Interviewer: The target is a DUF3688 family protein from Spiroplasma, possibly just one domain of it: MKTGGNGNKPEPPYNPQQPPENSSWKLIDTNTSNWISNNEFPSNKNKWYIMFAILENESLLDLRLIKFKNDDINKPQSLDDKSNFIFLNNKKYWFSWLYRWDGTNEPETPTVDKDTSKITNWKE

The starting design is a 65-residue minibinder: SNAEFEAKLAGLPPENQREVRRLQARLRELYDMLSDAAQNGDFEMADEVSDQVGVVKREIRRLMQ

Co-folded model of the target and the binder:
């Protein structure tokens, strides 16, 4: 039997970069052997992804959420197993966060706060 | 685009140009911290850094008006 803690502790803050517990969005951990061995994209053909990213030569103010499919048009490739760079459609992006959609249909693009870049609705 | 941003920045008062450049450097630091937090699964840090990103971006936009 659990005894509940009683006190004035606030609820933990919502963390918009962490998908909900039952989400089909899965945060990609670039510190895993799967990422380091460049196995993420070959193992997940035709799946959808989102990332917070900019093109290598863009203004830092242009960081935005980008949705892409792991397909023969986009041909995503990790550039370096210890860097936050990815090639998409032959263009080099720097990314901060990358998520894979493990659901069955094309996901709706999550919404973000334009100032903070926090995800405000995961749309699932 | 970056070219449009740079052109507009060059037309601002010198003190605004200096402050925007300082804030751009700070924004780069925050994005590096956000990426590190993501890679470490440190969602509390990510949330705090994202709030500061918002503060810095709003100030840059204000100075660019």
């Amino acid at each position: 039997m659990k005894t509940g803690g009683n006190g004035n502790k606030p609820e933990p803050p919502y963390n918009p970069q962490q998908p909900p517990e039952n989400s089909s969005w899965k945060l990609i951990d670039t510190n895993t052997s799967n990422w380091i061995s460049n196995n993420e994209f070959p193992s997940n053909k035709n799946k959808w992804y989102i990332m917070f990213a900019i093109l290598e030569n863009e203004s830092l103010l242009d960081l935005r959420l980008i949705k892409f499919k792991n397909d023969d048009i986009n041909k995503p490739q990790s550039l370096d197993d210890k860097s936050n760079f990815i090639f998409l459609n032959n263009k080099k992006y720097w990314f901060s966060w990358l998520y894979r959609w493990d659901g069955t249909n094309e996901p709706e693009t999550p919404t973000v706060d334009k100032d903070t870049s926090k995800i405000t609705n995961w749309k699932e | 685009s970056n070219a449009e941003f740079e052109a507009k920045l060059a037309g601002l008062p010198p003190e605004n140009q200096r402050e925007v450049r300082r804030l751009q450097a700070r924004l780069r630091e925050l994005y590096d911290m956000l990426s590190d937090a993501a890679q470490n699964g440190d969602f509390e840090m990510a949330d705090e850094v994202s709030d500061q990103v918002g503060v810095v971006k709003r100030e840059i936009r204000r100075l660019m008006q």

How does it sit?

Designer: Mainly on its second and third helices. Helix 2 runs from the target's Leu60, past the strand residues Trp94, Ser96 and Trp97, to the loop at Asn31. Helix 3 brings charged side chains to the target's Lys114–Lys118 loop, and helix 1 adds Phe5 against target Leu61. These structures are computed, and every effect on binding comes from a calculated assessment of the interface rather than an experiment.

Interviewer: What does p.Lys57Ile do in the binder's helix 3?

Designer: It ranks far lower than the start. Lys57 packs on target Leu61 and hydrogen-bonds to the backbone of Lys114. Isoleucine has no side-chain donor, which may be why the mutant cannot be placed reliably.

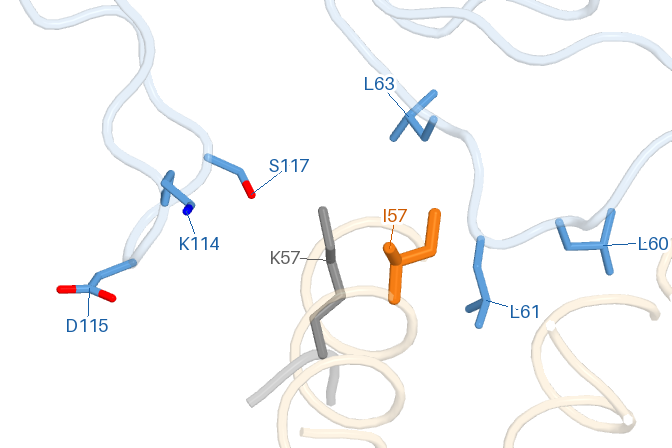
The site of p.Lys57Ile with target Leu61, Lys114 and Asp115, showing the old side chain in gray, the new in orange and target residues in blue. Dashes in these pictures mark polar contacts in a single prediction; a bond that most other predictions lack is treated as absent in the text.

Interviewer: And p.Ser35Asp, in helix 2?

Designer: A much weaker binder is expected. Ser35 rests on target Ser96 and hydrogen-bonds to Asn84. The mutant's placement is uncertain, but a carboxylate could be costly to strip of water there.

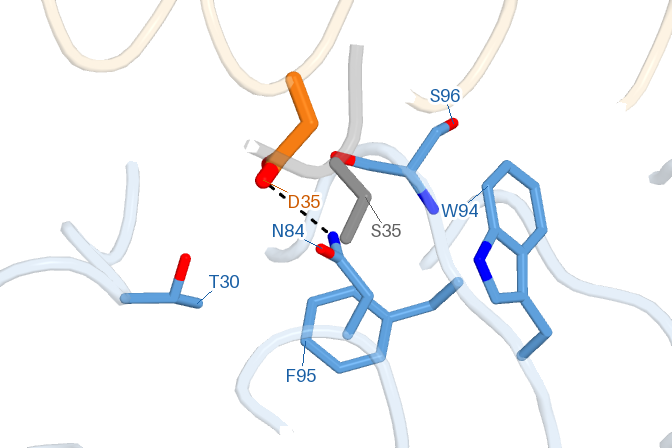
Close-up of p.Ser35Asp with target Asn84, Trp94 and Ser96.

Interviewer: What about the opposite charge, p.Ser35Arg?

Designer: That also ranks far lower, with no dependable pose. Since both replacements are larger and charged, I infer that the space beside target Asn84 and Ser96 suits something small and neutral.

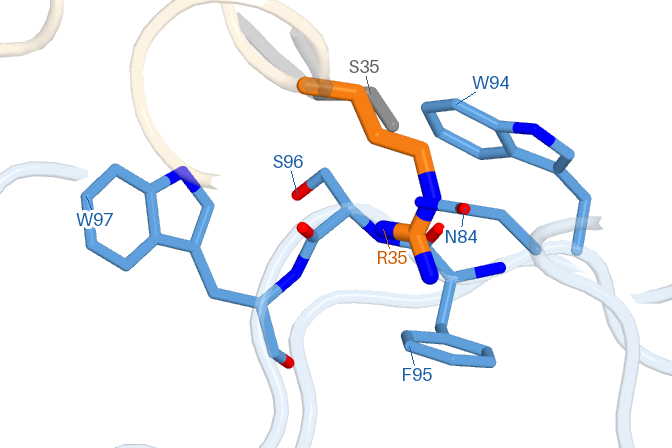
The p.Ser35Arg mutant laid onto the earlier pose, with target Asn84, Ser96 and Trp97.

Interviewer: How does p.Tyr31Asn fare, on the same helix?

Designer: It falls far below the incumbent, which is still the start. Tyr31 lies against target Leu60, Leu63 and Trp94 and hydrogen-bonds to Leu60's backbone. Asparagine probably cannot cover that hydrophobic patch, and no convincing complex emerges.

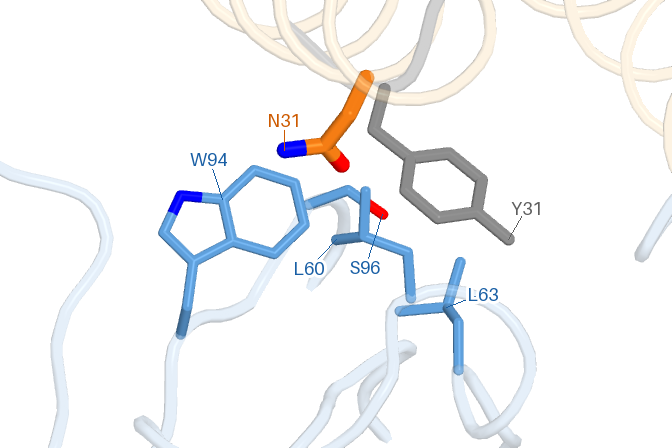
The p.Tyr31Asn mutant laid onto the earlier pose, with target Leu60, Leu63 and Trp94.

Interviewer: And p.Arg61Lys, late in helix 3?

Designer: We expect a far weaker binder. Arg61 forms a salt bridge with target Asp115, close to the like-charged Lys114. Lysine keeps the charge, so arginine's reach or broad guanidinium group may matter, though the mutant's pose is too doubtful to tell.

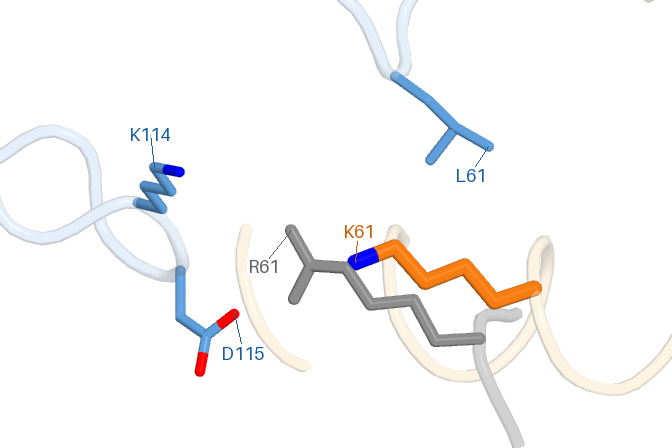
Close-up of p.Arg61Lys with target Lys114 and Asp115.

Interviewer: What happens with p.Ala38Pro in helix 2?

Designer: Its rank is essentially unchanged, so the incumbent stays. Proline keeps alanine's contact with target Trp97 and adds target Leu27, while binder Asp47 gains a backbone hydrogen bond to Lys118. Binder Tyr31 and Ser35 lose their bonds to Leu60 and Asn84, so gains and losses may cancel.

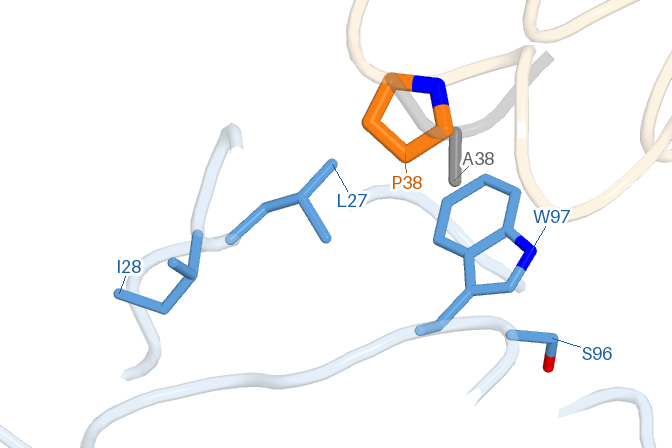
Close-up of p.Ala38Pro with target Leu27 and Trp97.

Interviewer: And its neighbor, p.Gln39Arg?

Designer: This mutant ranks far higher and becomes the incumbent. Arginine retains glutamine's packing and backbone hydrogen bond with target Asn31, but swaps a hydrogen bond to Thr30 for one to Asn84. Its length and charge may suit these polar loops, although that exchange alone hardly explains so large a gain.

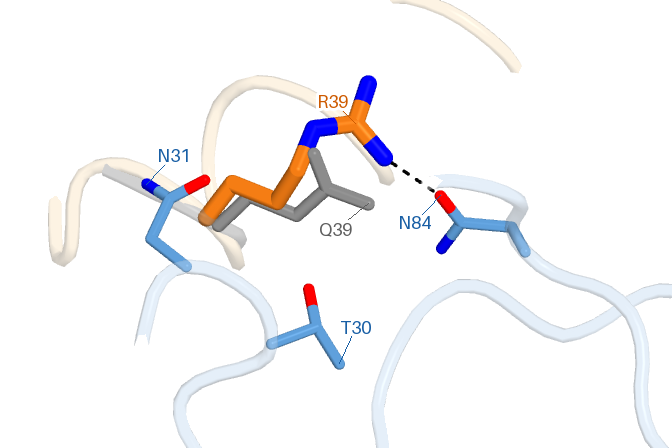
Close-up of p.Gln39Arg with target Thr30, Asn31 and Asn84.

Interviewer: With Arg39 carried forward, what does p.Phe5Ile do in helix 1?

Designer: Predicted binding is much weaker. Phenylalanine packs against target Leu61, whereas isoleucine only grazes it and Ser59. Binder Leu34 gains contact with Trp97, but that apparently cannot replace the ring's reach.

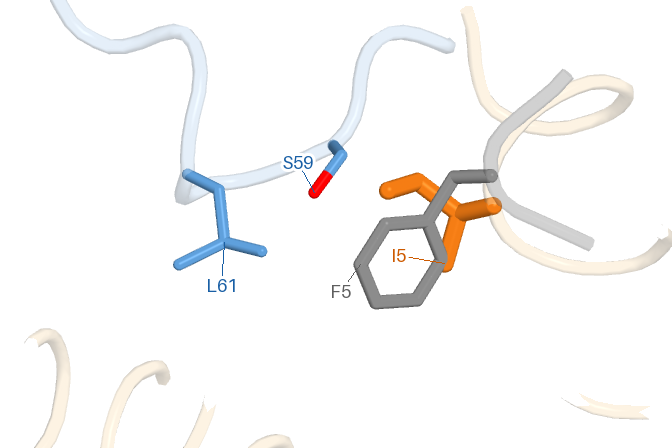
Close-up of p.Phe5Ile with target Ser59 and Leu61.

Interviewer: How about p.Asn40Ser, toward the end of helix 2?

Designer: It ranks far lower. Both side chains merely brush target Asn31, and binder Leu34 gains packing on Trp97. The contacts don't explain the drop.

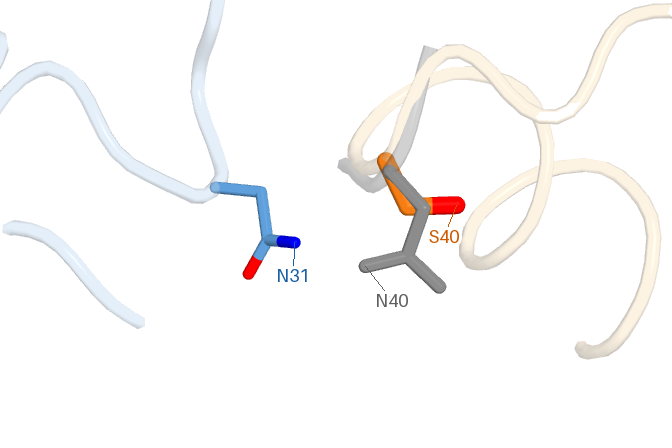
Close-up of p.Asn40Ser with target Asn31.

Interviewer: What comes of p.Ala46Trp in helix 3?

Designer: A far weaker binder is expected. Tryptophan keeps alanine's contact with target Trp97 and adds Gln17, and new contacts appear elsewhere. However, binder Phe43 comes off target Gln18 and Leu27, and binder Asp47 off Pro16. The bulky ring seems to displace its neighbors.

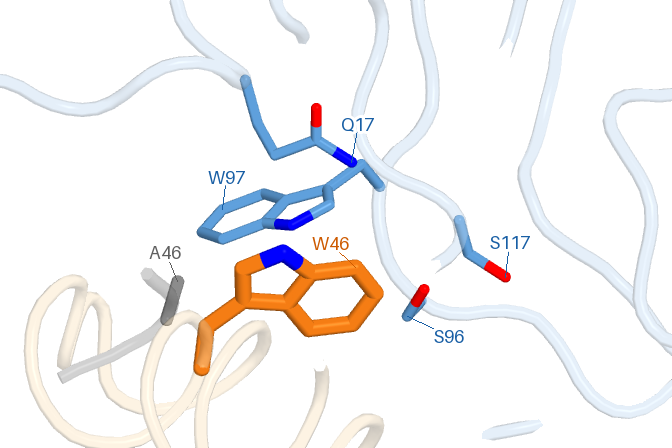
Close-up of p.Ala46Trp with target Gln17 and Trp97.

Interviewer: And p.Gly54Arg, farther along that helix?

Designer: That ranks well below the incumbent, a large drop. Gly54 sits just within reach of target Asp115 and Thr116. Arginine might pair with the aspartate in principle, but no trustworthy pose results, perhaps for lack of room.

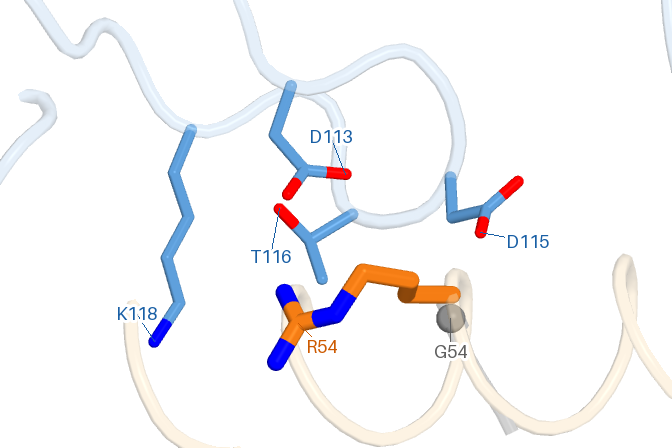
The p.Gly54Arg mutant laid onto the earlier pose, with target Asp115 and Thr116.

Interviewer: What does p.Ala38His do?

Designer: It is expected to be a stronger binder, and joins Arg39 in the new incumbent. Histidine still packs on target Trp97 and also reaches Tyr99, both packing and hydrogen-bonding there. A polar ring plausibly suits this aromatic pair.

The surroundings adjust too. Binder Leu34 packs on Trp97, and binder Tyr31 trades its bond to Leu60 for bonds to Ser96 and Ser117. Binder Arg39 gives up its hydrogen bonds to Asn31 and Asn84, and in this design forms a salt bridge with target Asp29.

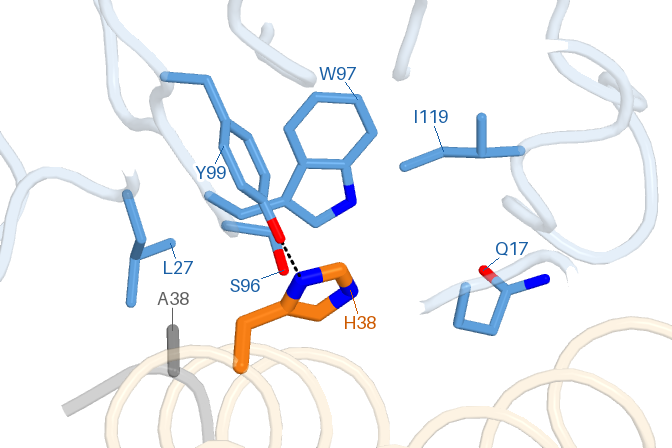
Close-up of p.Ala38His with target Trp97 and Tyr99.

Interviewer: On that background, how does p.Asp47Ala fare in helix 3?

Designer: Far lower in rank. Alanine cannot make Asp47's salt bridge to target Lys118, and the mutant has no reliable pose, suggesting that this charge pair helps locate the helix.

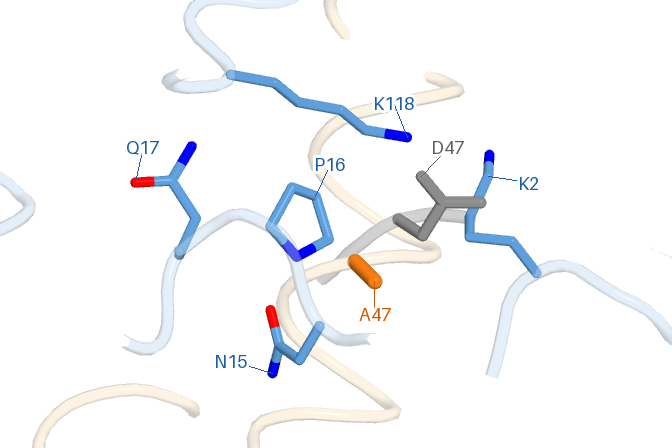
Close-up of p.Asp47Ala with target Gln17 and Lys118.

Interviewer: And p.His38Ile?

Designer: The prediction is a much weaker binder. Isoleucine touches target Gln17, Leu27 and Trp97 but leaves Tyr99. Binder Arg39 regains Asn84 while losing its salt bridge to Asp29. As with proline, extra nonpolar contact brings no benefit, so histidine's advantage may lie in engaging Tyr99.

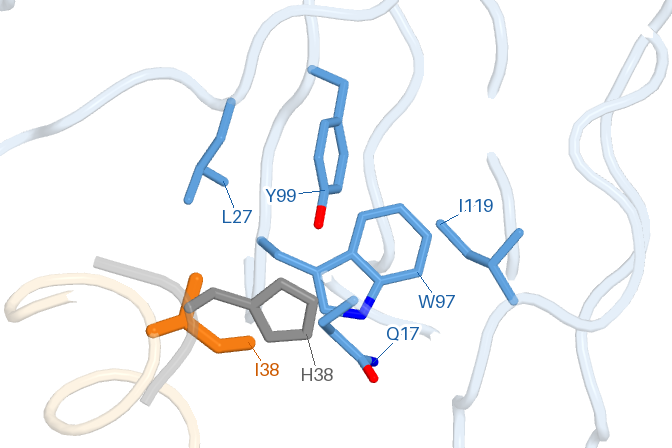
Close-up of p.His38Ile with target Leu27, Trp97 and Tyr99.

Interviewer: What about p.Ser50Arg in helix 3?

Designer: It ranks far lower. Ser50 hydrogen-bonds to the backbone of target Thr116 and packs on Lys118. Arginine would put bulk and positive charge beside that lysine, a possible reason the mutant's position is unresolved.

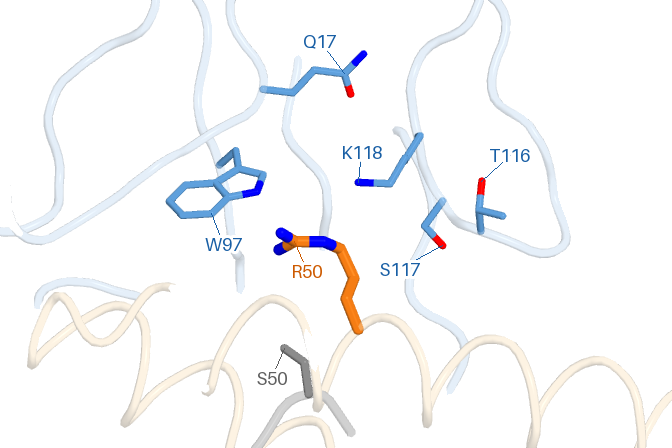
Close-up of p.Ser50Arg with target Thr116 and Lys118.

Interviewer: And p.Asp47Val?

Designer: Again, expect a far weaker binder with an uncertain pose. Valine is nearer aspartate's size than alanine is, yet neither can pair with target Lys118, which points to the missing carboxylate.

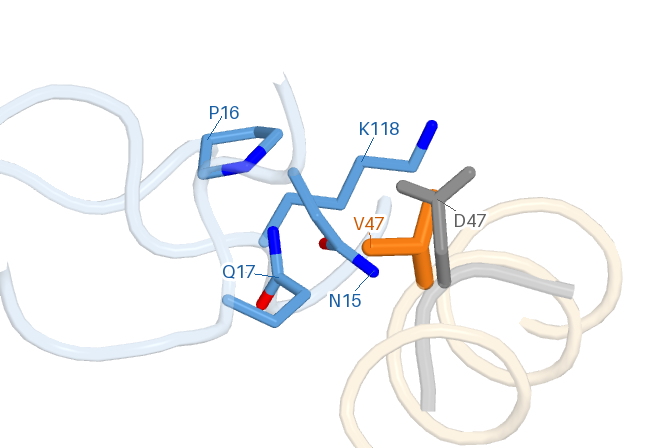
The p.Asp47Val mutant laid onto the earlier pose, with target Gln17 and Lys118.

Interviewer: What does p.Leu27Ile do in helix 2?

Designer: Its rank drops sharply. Leucine packs on target Leu60, but isoleucine meets Leu61 instead, and the pose shifts. New contacts form with target Ser96 and Ser83, while binder Tyr31 loses its bonds to Ser96 and Ser117, and binder Leu34 leaves Trp97. Branching nearer the backbone may be enough to reseat the helix.

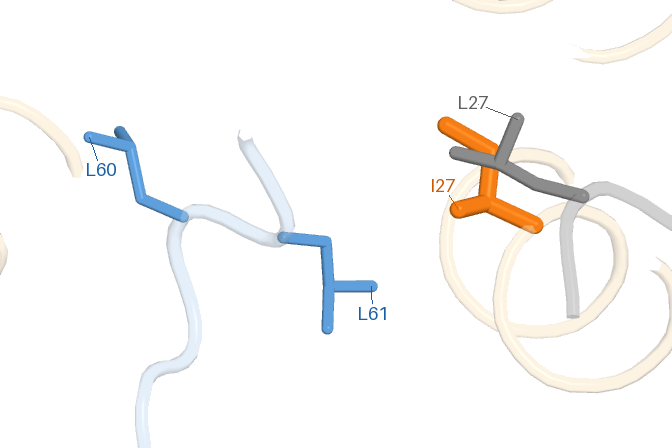
Close-up of p.Leu27Ile with target Leu60 and Leu61.

Interviewer: And next door, p.Arg28Tyr?

Designer: That mutant ranks far lower than the incumbent. Both residues pack on target Leu60, so the contacts leave the result unexplained.

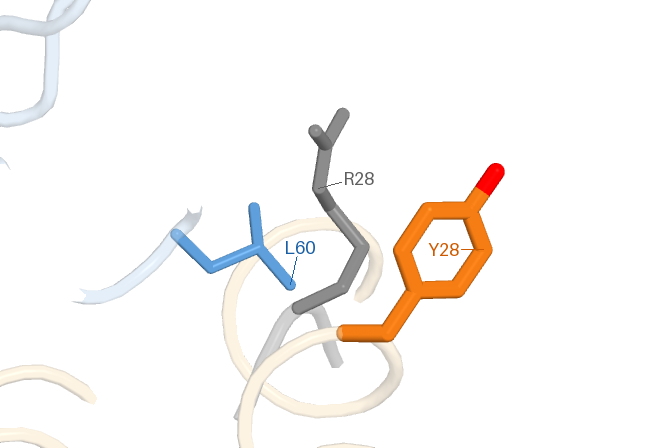
Close-up of p.Arg28Tyr with target Leu60.

Interviewer: Which design comes out best overall?

Designer: The one carrying p.Ala38His/p.Gln39Arg, which ranks far higher than the start and has a confidently predicted interface: SNAEFEAKLAGLPPENQREVRRLQARLRELYDMLSDAHRNGDFEMADEVSDQVGVVKREIRRLMQ

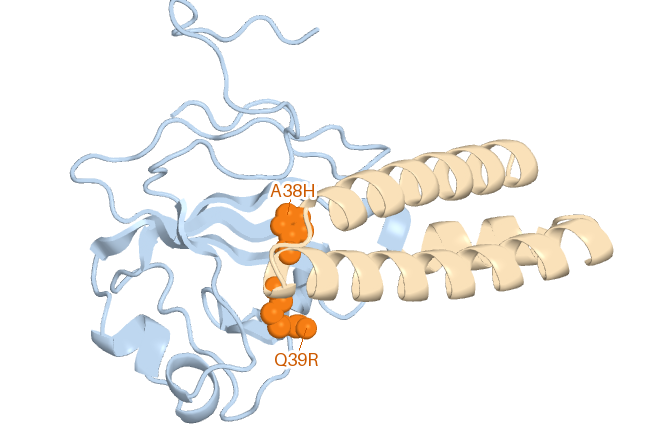
The whole final complex, with the target pale blue, the binder pale orange and the side chains that differ from the start as orange spheres.

Interviewer: So what does this target want from a binder?

Designer: The predictions favor well-fitted hydrophobic cover around target Leu60, Leu61 and Trp94, supplied by binder Phe5, Leu27 and Tyr31. Farther along helix 2, they favor a small, neutral serine at 35, histidine at 38 against target Trp97 and Tyr99, and arginine at 39 near target Asp29 and Asn31.

On helix 3, they favor charges matched to the target's loop: binder Asp47 facing Lys118, Lys57 reaching the backbone of Lys114, and Arg61 facing Asp115. Positions 46, 50 and 54 appear best kept small.

They disfavor bulk at those positions, either charge at 35, loss of the rings at 5 and 31, and nonpolar replacements at 47 and 57. Even mild swaps at binder positions 27, 40 and 61 rank far lower, so chemical similarity is a poor guide here.